# Substitutions in a minibinder against a Thermococcus RNA methyltransferase

Target, an RNA methyltransferase from an unclassified Thermococcus (possibly a single domain): MISIVLVEPEGPANIGMVARTMKNFGFSSLVLVNPNITEESYSYAVHAVEVLENAMIVESFEEALGLFDVAVGTTGKPGKTYIPERAPLMPWELRETLRGYSGRVGIFFGRESIGLKNDELNRLDFTVTIPTSEAYPVMNLAQAAAVILYELSKAKPEPVVDALEPATEREKEELVKIWAKLLEVLNYPKDAERREVFVKVFRKAVGKAFLYGREVHTLIGPIRRAALRLGECGDAERREV

Starting minibinder, 78 residues: MLVLRIFKARYAGSPDPMLAVALAQKEDGTGRVAAFVELKGLSKAERREKVREAIAEVLEEEGVSLSEVEIEKLPVDD

A model of the two together, with the target as the first chain:
Amino acid sequence: MISIVLVEPEGPANIGMVARTMKNFGFSSLVLVNPNITEESYSYAVHAVEVLENAMIVESFEEALGLFDVAVGTTGKPGKTYIPERAPLMPWELRETLRGYSGRVGIFFGRESIGLKNDELNRLDFTVTIPTSEAYPVMNLAQAAAVILYELSKAKPEPVVDALEPATEREKEELVKIWAKLLEVLNYPKDAERREVFVKVFRKAVGKAFLYGREVHTLIGPIRRAALRLGECGDAERREV
Amino acid sequence: MLVLRIFKARYAGSPDPMLAVALAQKEDGTGRVAAFVELKGLSKAERREKVREAIAEVLEEEGVSLSEVEIEKLPVDD
């Protein structure tokens, strides 16, 4: 399920227009973080008032994050956010990434004035940017939503096998732990501080992989077996000495 | 590090608050599995019991014991 999340939207009319745009493309799940919602919002929603009425209001960005398995941020700064581990997706790339995913997805839009803050963006699994002309790169909140939602509306839901549940936080943590154990047994990289960086990168990859519980279990097995065998090999060498 | 967060939520079309129960990573705050507890018409004792039930359900669903999580206190813990 895809939800639109508006983080501290400043313009009441924009909230209503986003709700209307959501209905245009067949989306109904709206989350509002500390919104400036007024009667004007309901007026601009027009025939999409129910999208707005059923919107969930929470008080902080942290609380909104807790509602989703995957959190996607929107940004207007492709050059600054275009670093190797956090390169932003284009709207059509986001569509393909989410195609057939059965978990809860939040698409986060920031304030009209400042967008999403850097510390908020750093906590999201992905970012998406709309390529705009250099002449006028600024977009209204509802216009940005329309572009993203149109692309996402092209993704056909695929049949989901009833046994495919999103991986739990415990399952993902176990996978990261066994990876860290493998690196420890390998003593690689030799520098412990760099080894922590390798674990952090793997943790991010696990968070971004849209894993189901069964896939996590499938991955854990070989890694655990490898860590055990490498530890036994080391123990045998010590015993021979 | 896992954090159990309990916080207020409501639907924009309703005056009646709810509590959301979520399990999240402390460092990045992305979470999953929220249970919602409607508060309308419940005594303080009923609220506490339903919250306890929601916590247990979230923890069981995630395969995590209470001792493995940090509970982040929020103003609605009555």

The site centres on a target strand, Met56 to Val58, and a neighbouring helix carrying Glu62 to Leu67. The binder's first strand and the following loop pair with the backbone of target Glu53, Ala55 and Ile57. Binder Phe7, Ala9, Tyr11 and Phe36 cover the largely hydrophobic surface alongside, and binder Arg5 forms a salt bridge with target Glu62.

All structures and binding effects here are predicted, not measured. Each round starts from the parent sequence, the best design so far.

## Round 1: histidine in place of Arg32

Binder Arg32, on the third strand, grazes target Gly66, Asp69, Arg104 and Glu169. Introducing histidine is predicted to leave binding intact. His32 makes a backbone hydrogen bond to target Arg104, with no evident net benefit, and the parent sequence stays.

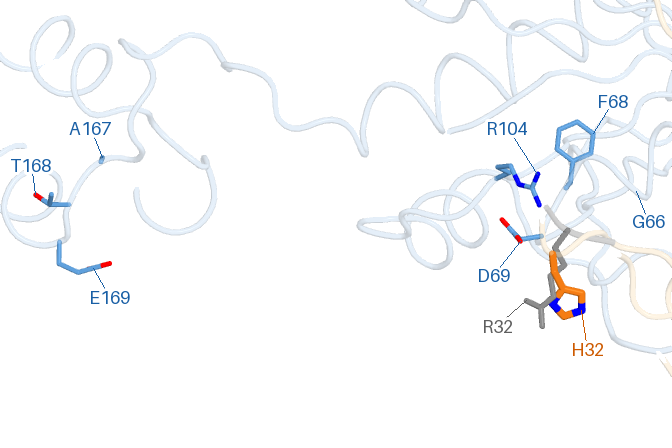
Binder Arg32 (gray) and its replacement histidine (orange), with target residues (blue) including Asp69, Arg104 and Glu169. The close-ups each come from a single predicted structure, whose polar contacts are dashed; a bond that most other predictions lack is treated as absent in the text.

## Round 2: serine in place of Asp28

Asp28 sits in a binder loop, in slight contact with target Leu65 and Arg123. The serine mutant looks like an improvement in the prediction and becomes the parent sequence. Ser28 makes a backbone hydrogen bond to target Arg123, binder Gly29 pairs with the backbone of target Gly66, and binder Glu27 meets target Arg203. A small, neutral side chain may let the loop settle closer.

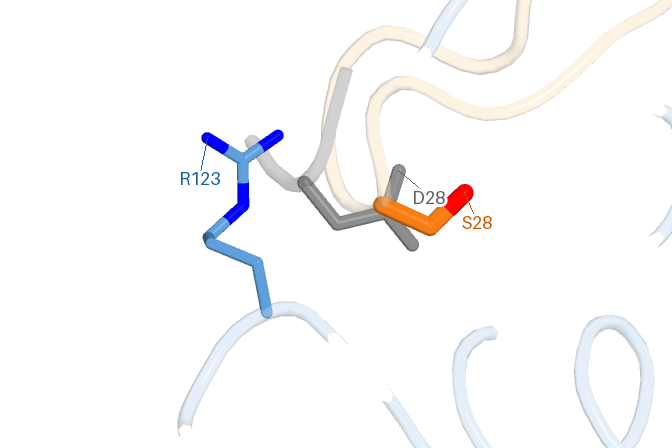
Serine in place of binder Asp28, with target Arg123.

## Round 3: glutamine in place of Phe7, glycine in place of Tyr11

On the binder's first strand, Phe7 rests on target Val58 and Glu63, and Tyr11 on target Asn54 and Met56. With both substitutions, the modelled binder appears to bind far less tightly, and neither is kept. No reliable pose emerges. Lost aromatic packing or a loosened strand could be responsible, but the two effects cannot be separated here.

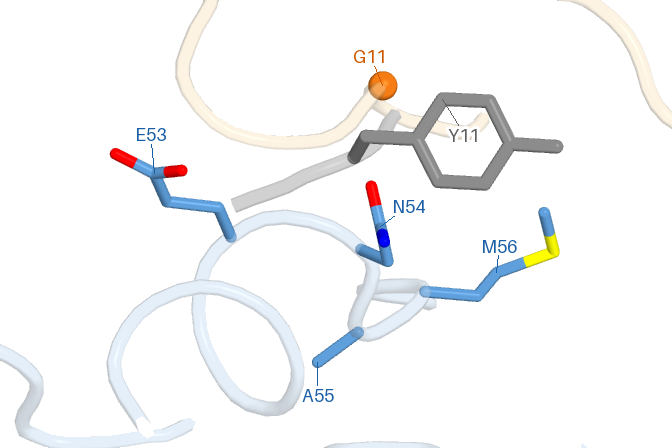
Glycine in place of binder Tyr11, overlaid on the earlier pose, with target Glu53 to Met56.

## Round 4: arginine in place of Pro75

Pro75, in a loop near the binder's end, has no lasting target contact. In simulations, the arginine variant is predicted to bind about as favorably as the parent sequence, which stays. The pose differs, with Arg75 lying against target Tyr42 and forming a salt bridge with target Glu39, yet the new arrangement offers no clear advantage.

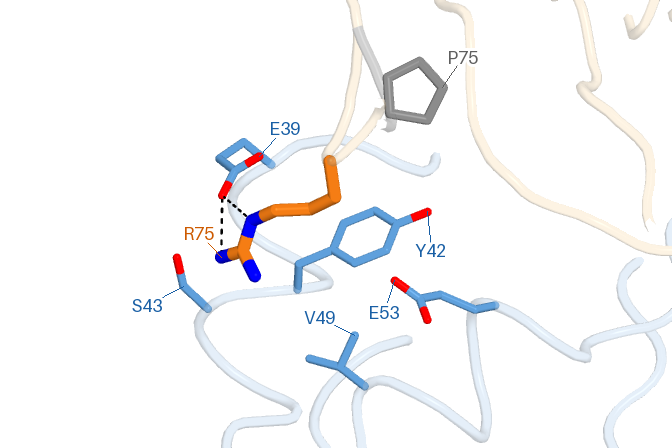
Arginine in place of binder Pro75, with target residues including Glu39 and Tyr42.

## Round 5: alanine in place of Val33

Binder Val33, on the third strand, leans on target Leu67. Introducing alanine is predicted to raise binding, and the substitution is carried forward. Ala33 only brushes target Arg104, but binder Phe36 now packs against Leu67 and binder Arg32 gains a backbone hydrogen bond to Arg104. Binder Phe7, Gln25 and Glu27 lose contacts with target Val58, Glu169 and Arg203, respectively. The smaller side chain may let the sheet seat itself better overall.

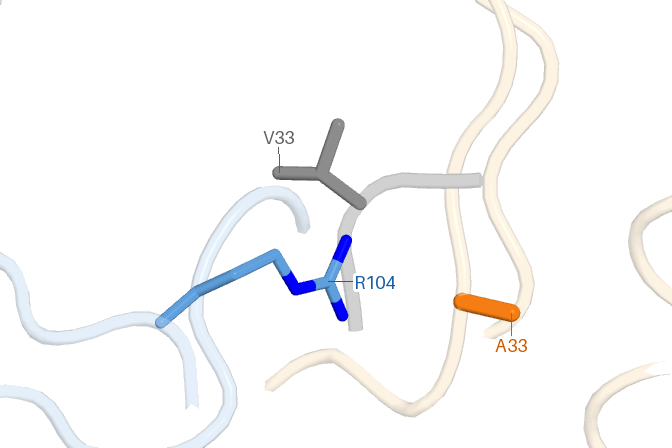
Alanine in place of binder Val33, with target Arg104.

## Round 6: arginine in place of Pro75, alongside Ala33

Binder Pro75 still lacks a steady partner on the target. In this background, the modelled arginine mutant looks like a wash. Arg75 finds no steady partner either, which probably explains the result, and proline stays.

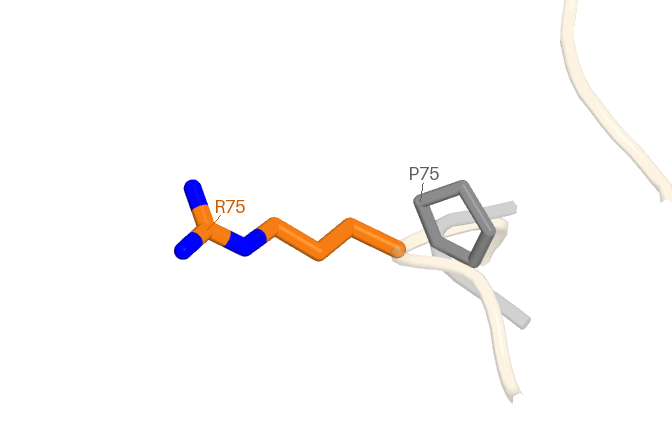
Arginine in place of binder Pro75, with no target residue close enough to draw.

## Round 7: proline in place of Lys8

Binder Lys8, on the first strand, just reaches target Glu63. With proline, the binder appears to bind about as tightly in the model, and lysine stays. Pro8 lightly touches target Ile57, Val58, Glu59 and Glu63. Proline often disrupts strands, but this position seems to accommodate it.

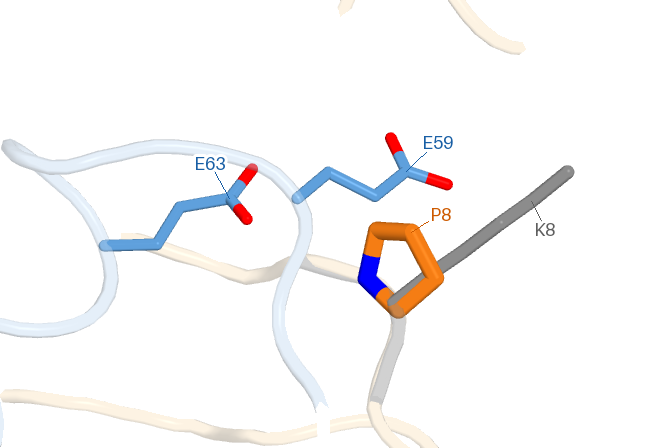
Proline in place of binder Lys8, with target Glu59 and Glu63.

## Round 8: glutamate in place of Lys8, glycine in place of Ala9

Binder Lys8 grazes target Glu63, while its strand neighbour Ala9 sits against target Met56. In simulations, the double variant is predicted to bind far less favorably than the parent sequence and is dropped. Glu8 still grazes Glu63, whereas Gly9 loses Met56 and only skims target Ile57. Charge repulsion, lost packing and a more flexible strand may all contribute.

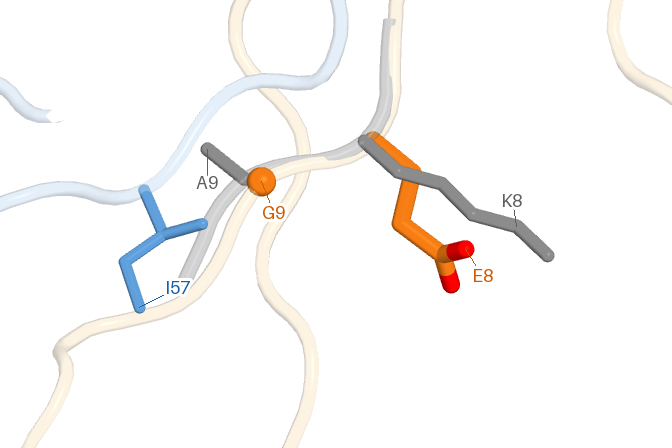
Glutamate and glycine in place of binder Lys8 and Ala9, with target Ile57.

## Round 9: alanine in place of Leu23

Binder Leu23, on the second strand, makes marginal contact with target Gly66. Introducing alanine is expected to lower binding, so leucine stays. Ala23 keeps that marginal contact, but binder Met18 comes off target Met56. Leucine's bulk may support the binder's shape and so hold other residues in place.

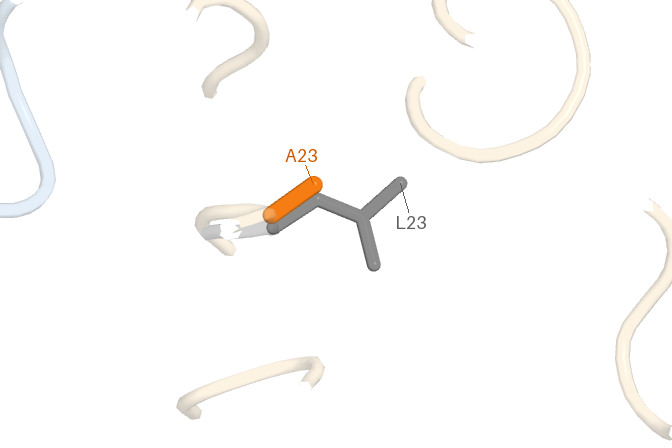
Alanine in place of binder Leu23, with no target residue within drawing range.

## Round 10: glutamine in place of Tyr11

Binder Tyr11 lies across target Asn54 and Met56. The glutamine mutant looks like a wash in the prediction and is not kept. Gln11 touches target Glu53 to Met56 only lightly, while binder Phe7 regains target Val58, perhaps in compensation. An aromatic ring at position 11 therefore seems dispensable.

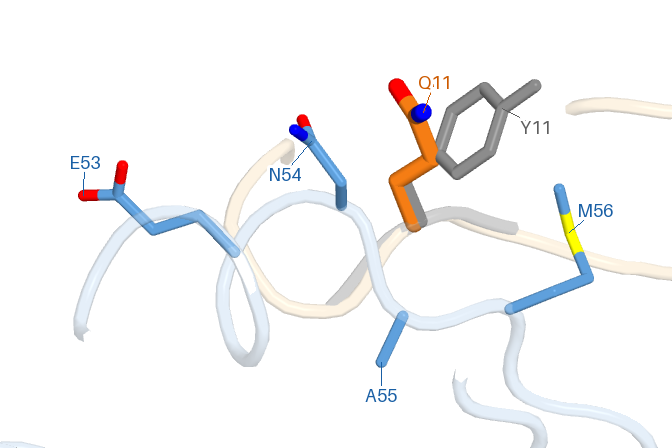
Glutamine in place of binder Tyr11, with target Glu53 to Met56.

## Round 11: glutamine in place of Arg32

In the parent sequence, binder Arg32 makes a backbone hydrogen bond to target Arg104. With glutamine, the modelled binder appears to bind less tightly, and arginine stays. Gln32 makes the same bond, so the contacts do not explain the decline.

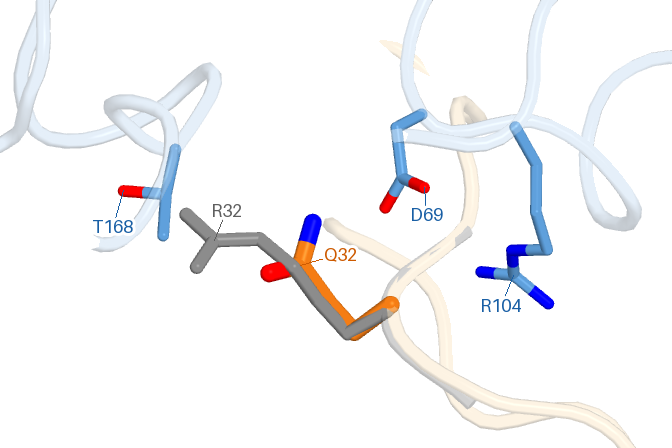
Glutamine in place of binder Arg32, with target Asp69, Arg104 and Thr168.

## Round 12: threonine in place of Leu23

Binder Leu23 only skims target Gly66. In simulations, the threonine variant is predicted to bind less favorably than the parent sequence and is set aside. Thr23 also skims Gly66, and contacts appear elsewhere: binder Gln25 meets target Glu169, binder Gly31 pairs with the backbone of target Asp69, and binder Arg32 forms a salt bridge with target Glu165. Poorer hydrophobic packing within the binder may outweigh them.

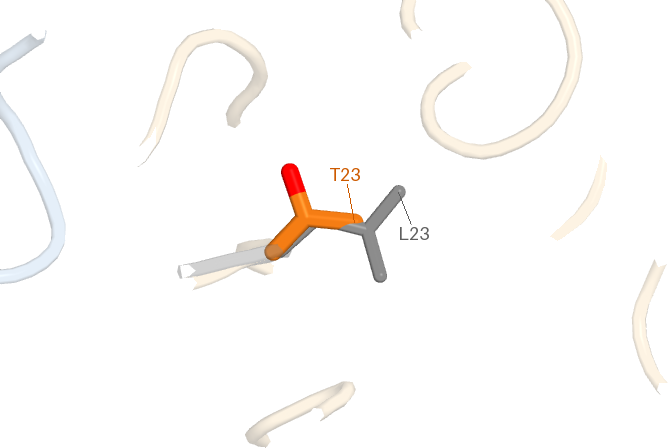
Threonine in place of binder Leu23, with no target residue near enough to show.

## Round 13: arginine in place of Leu23

Binder Leu23, with its faint contact to target Gly66, now gives way to a charged residue. Introducing arginine is predicted to lower binding sharply, and leucine stays. The faint contact persists, but binder Met18 loses target Met56, and binder Arg5 comes near the like charge of target Arg123. A charge at this apparently hydrophobic position may distort the binder.

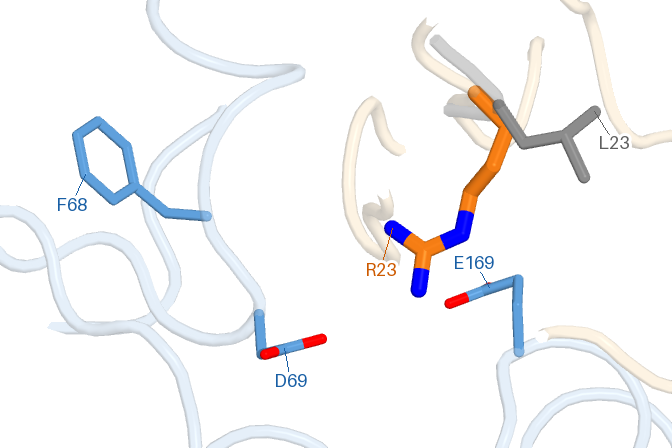
Arginine in place of binder Leu23, with target Phe68, Asp69 and Glu169.

## Round 14: isoleucine in place of Ala24

Binder Ala24, on the second strand, scarcely reaches target Gly66. The modelled isoleucine mutant looks like an improvement and becomes the parent sequence. Ile24 packs against Gly66, although binder Arg5 loses its packing and salt bridge with target Glu62, and binder Gly29 its bond to Gly66. Glycine leaves room on a helix surface, and the larger side chain probably fills it.

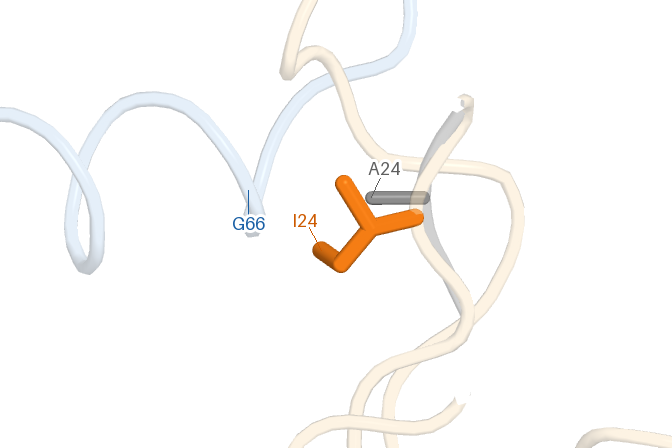
Isoleucine in place of binder Ala24, with target Gly66.

## Round 15: phenylalanine in place of Lys8

Binder Lys8 now brushes target Ile57, Val58, Glu59 and Glu63. With phenylalanine, the binder appears to bind about as tightly in the model, so lysine stays. Phe8 merely grazes Glu63, suggesting that the ring finds no pocket.

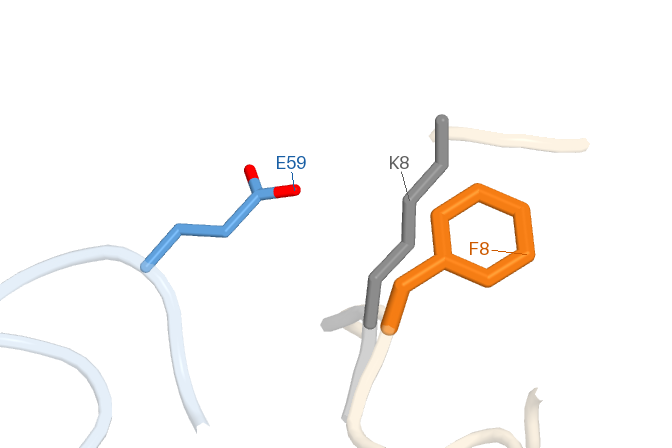
Phenylalanine in place of binder Lys8, with target Glu59.

## Round 16: histidine in place of Leu2

Binder Leu2, early in the first strand, rests against target Glu169. In simulations, the histidine variant is predicted to bind less favorably than the parent sequence and is dropped. His2 holds no steady target contact. Leucine probably suits the nonpolar stem of the glutamate better than a polar ring does.

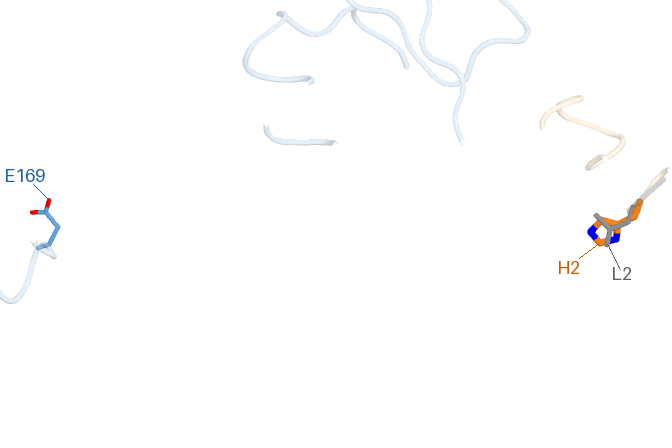
Histidine in place of binder Leu2, with target Glu169.

## Round 17: valine in place of Leu4, serine in place of Ala34

Binder Leu4, on the first strand, has no lasting target contact, and Ala34, on the third, lightly touches target Leu67 and Arg104. Introducing both substitutions is predicted to raise binding, and both are carried forward. Val4 remains without a partner, while Ser34 hydrogen-bonds to Arg104. Binder Arg5, Phe7 and Gly29 regain their contacts with target Glu62, Val58 and Gly66, respectively. The new hydroxyl plausibly helps, but neither substitution is tested alone.

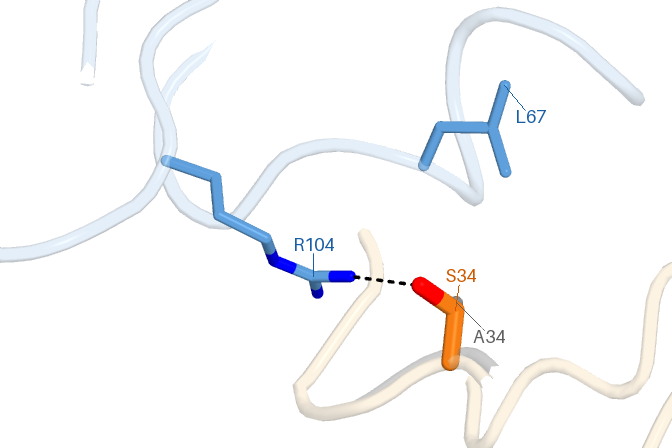
Serine in place of binder Ala34, with target Leu67 and Arg104.

## Round 18: glutamine in place of Glu27

Glu27, in a binder loop, lies against target Lys204, Gly207 and Lys208. The glutamine mutant looks like a wash in the prediction, and glutamate stays. Gln27 leaves that helix and only grazes target Arg123, while binder Gln25 loses Gly207. These contacts seem to add little.

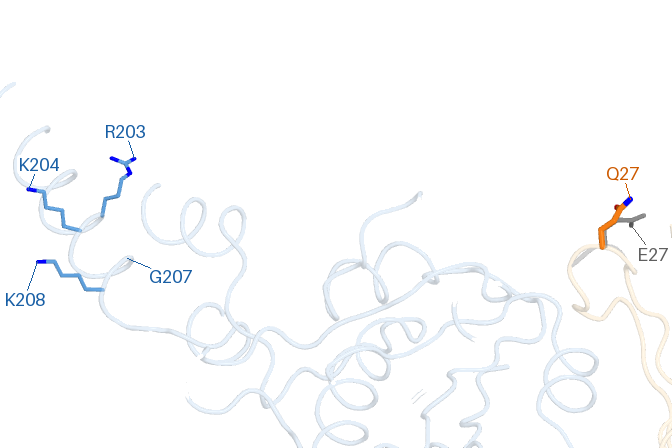
Glutamine in place of binder Glu27, with target Arg203, Lys204, Gly207 and Lys208.

## The resulting design and what the target wants

The best design comes from round 17 and differs from the start by Val4, Ile24, Ser28, Ala33 and Ser34. Its predicted binding is far better than the start's, and its interface is modelled with confidence.

Final sequence: MLVVRIFKARYAGSPDPMLAVALIQKESGTGRASAFVELKGLSKAERREKVREAIAEVLEEEGVSLSEVEIEKLPVDD

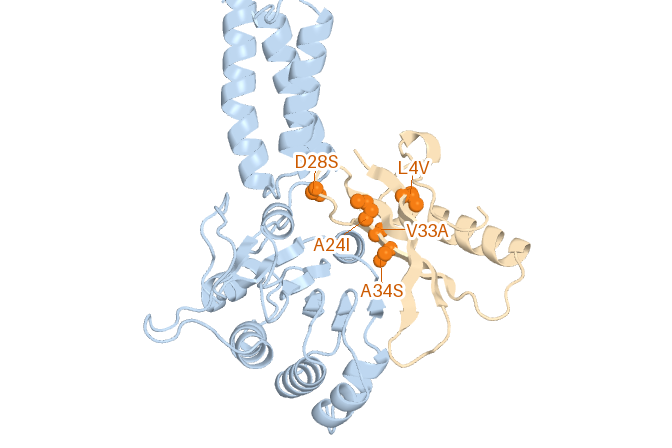
The final complex, with the target pale blue, the binder pale orange and the side chains that differ from the start as orange spheres.

The predictions favor backbone pairing in two places: binder Arg10, Ala12 and Gly13 along target Glu53 to Ile57, and binder Gly29 and Gly31 with target Gly66 and Phe68. Nonpolar binder Phe7, Ala9 and Phe36 cover target Met56, Val58 and Leu67, and binder Arg5 complements the charge of target Glu62.

On the binder, they also favor leucine at 2 and 23, a larger hydrophobic side chain at 24, and small residues at 28 and 33. Serine at 34 is favored together with valine at 4. At 32, arginine outperforms glutamine, though histidine matches it in the starting design. Positions 8, 11, 27 and 75 tolerate the single substitutions tried, without gain.

The changes to avoid in the binder are a small, polar or especially charged residue at 23, histidine at 2, and paired substitutions that strip packing side chains from the first strand while adding glycine.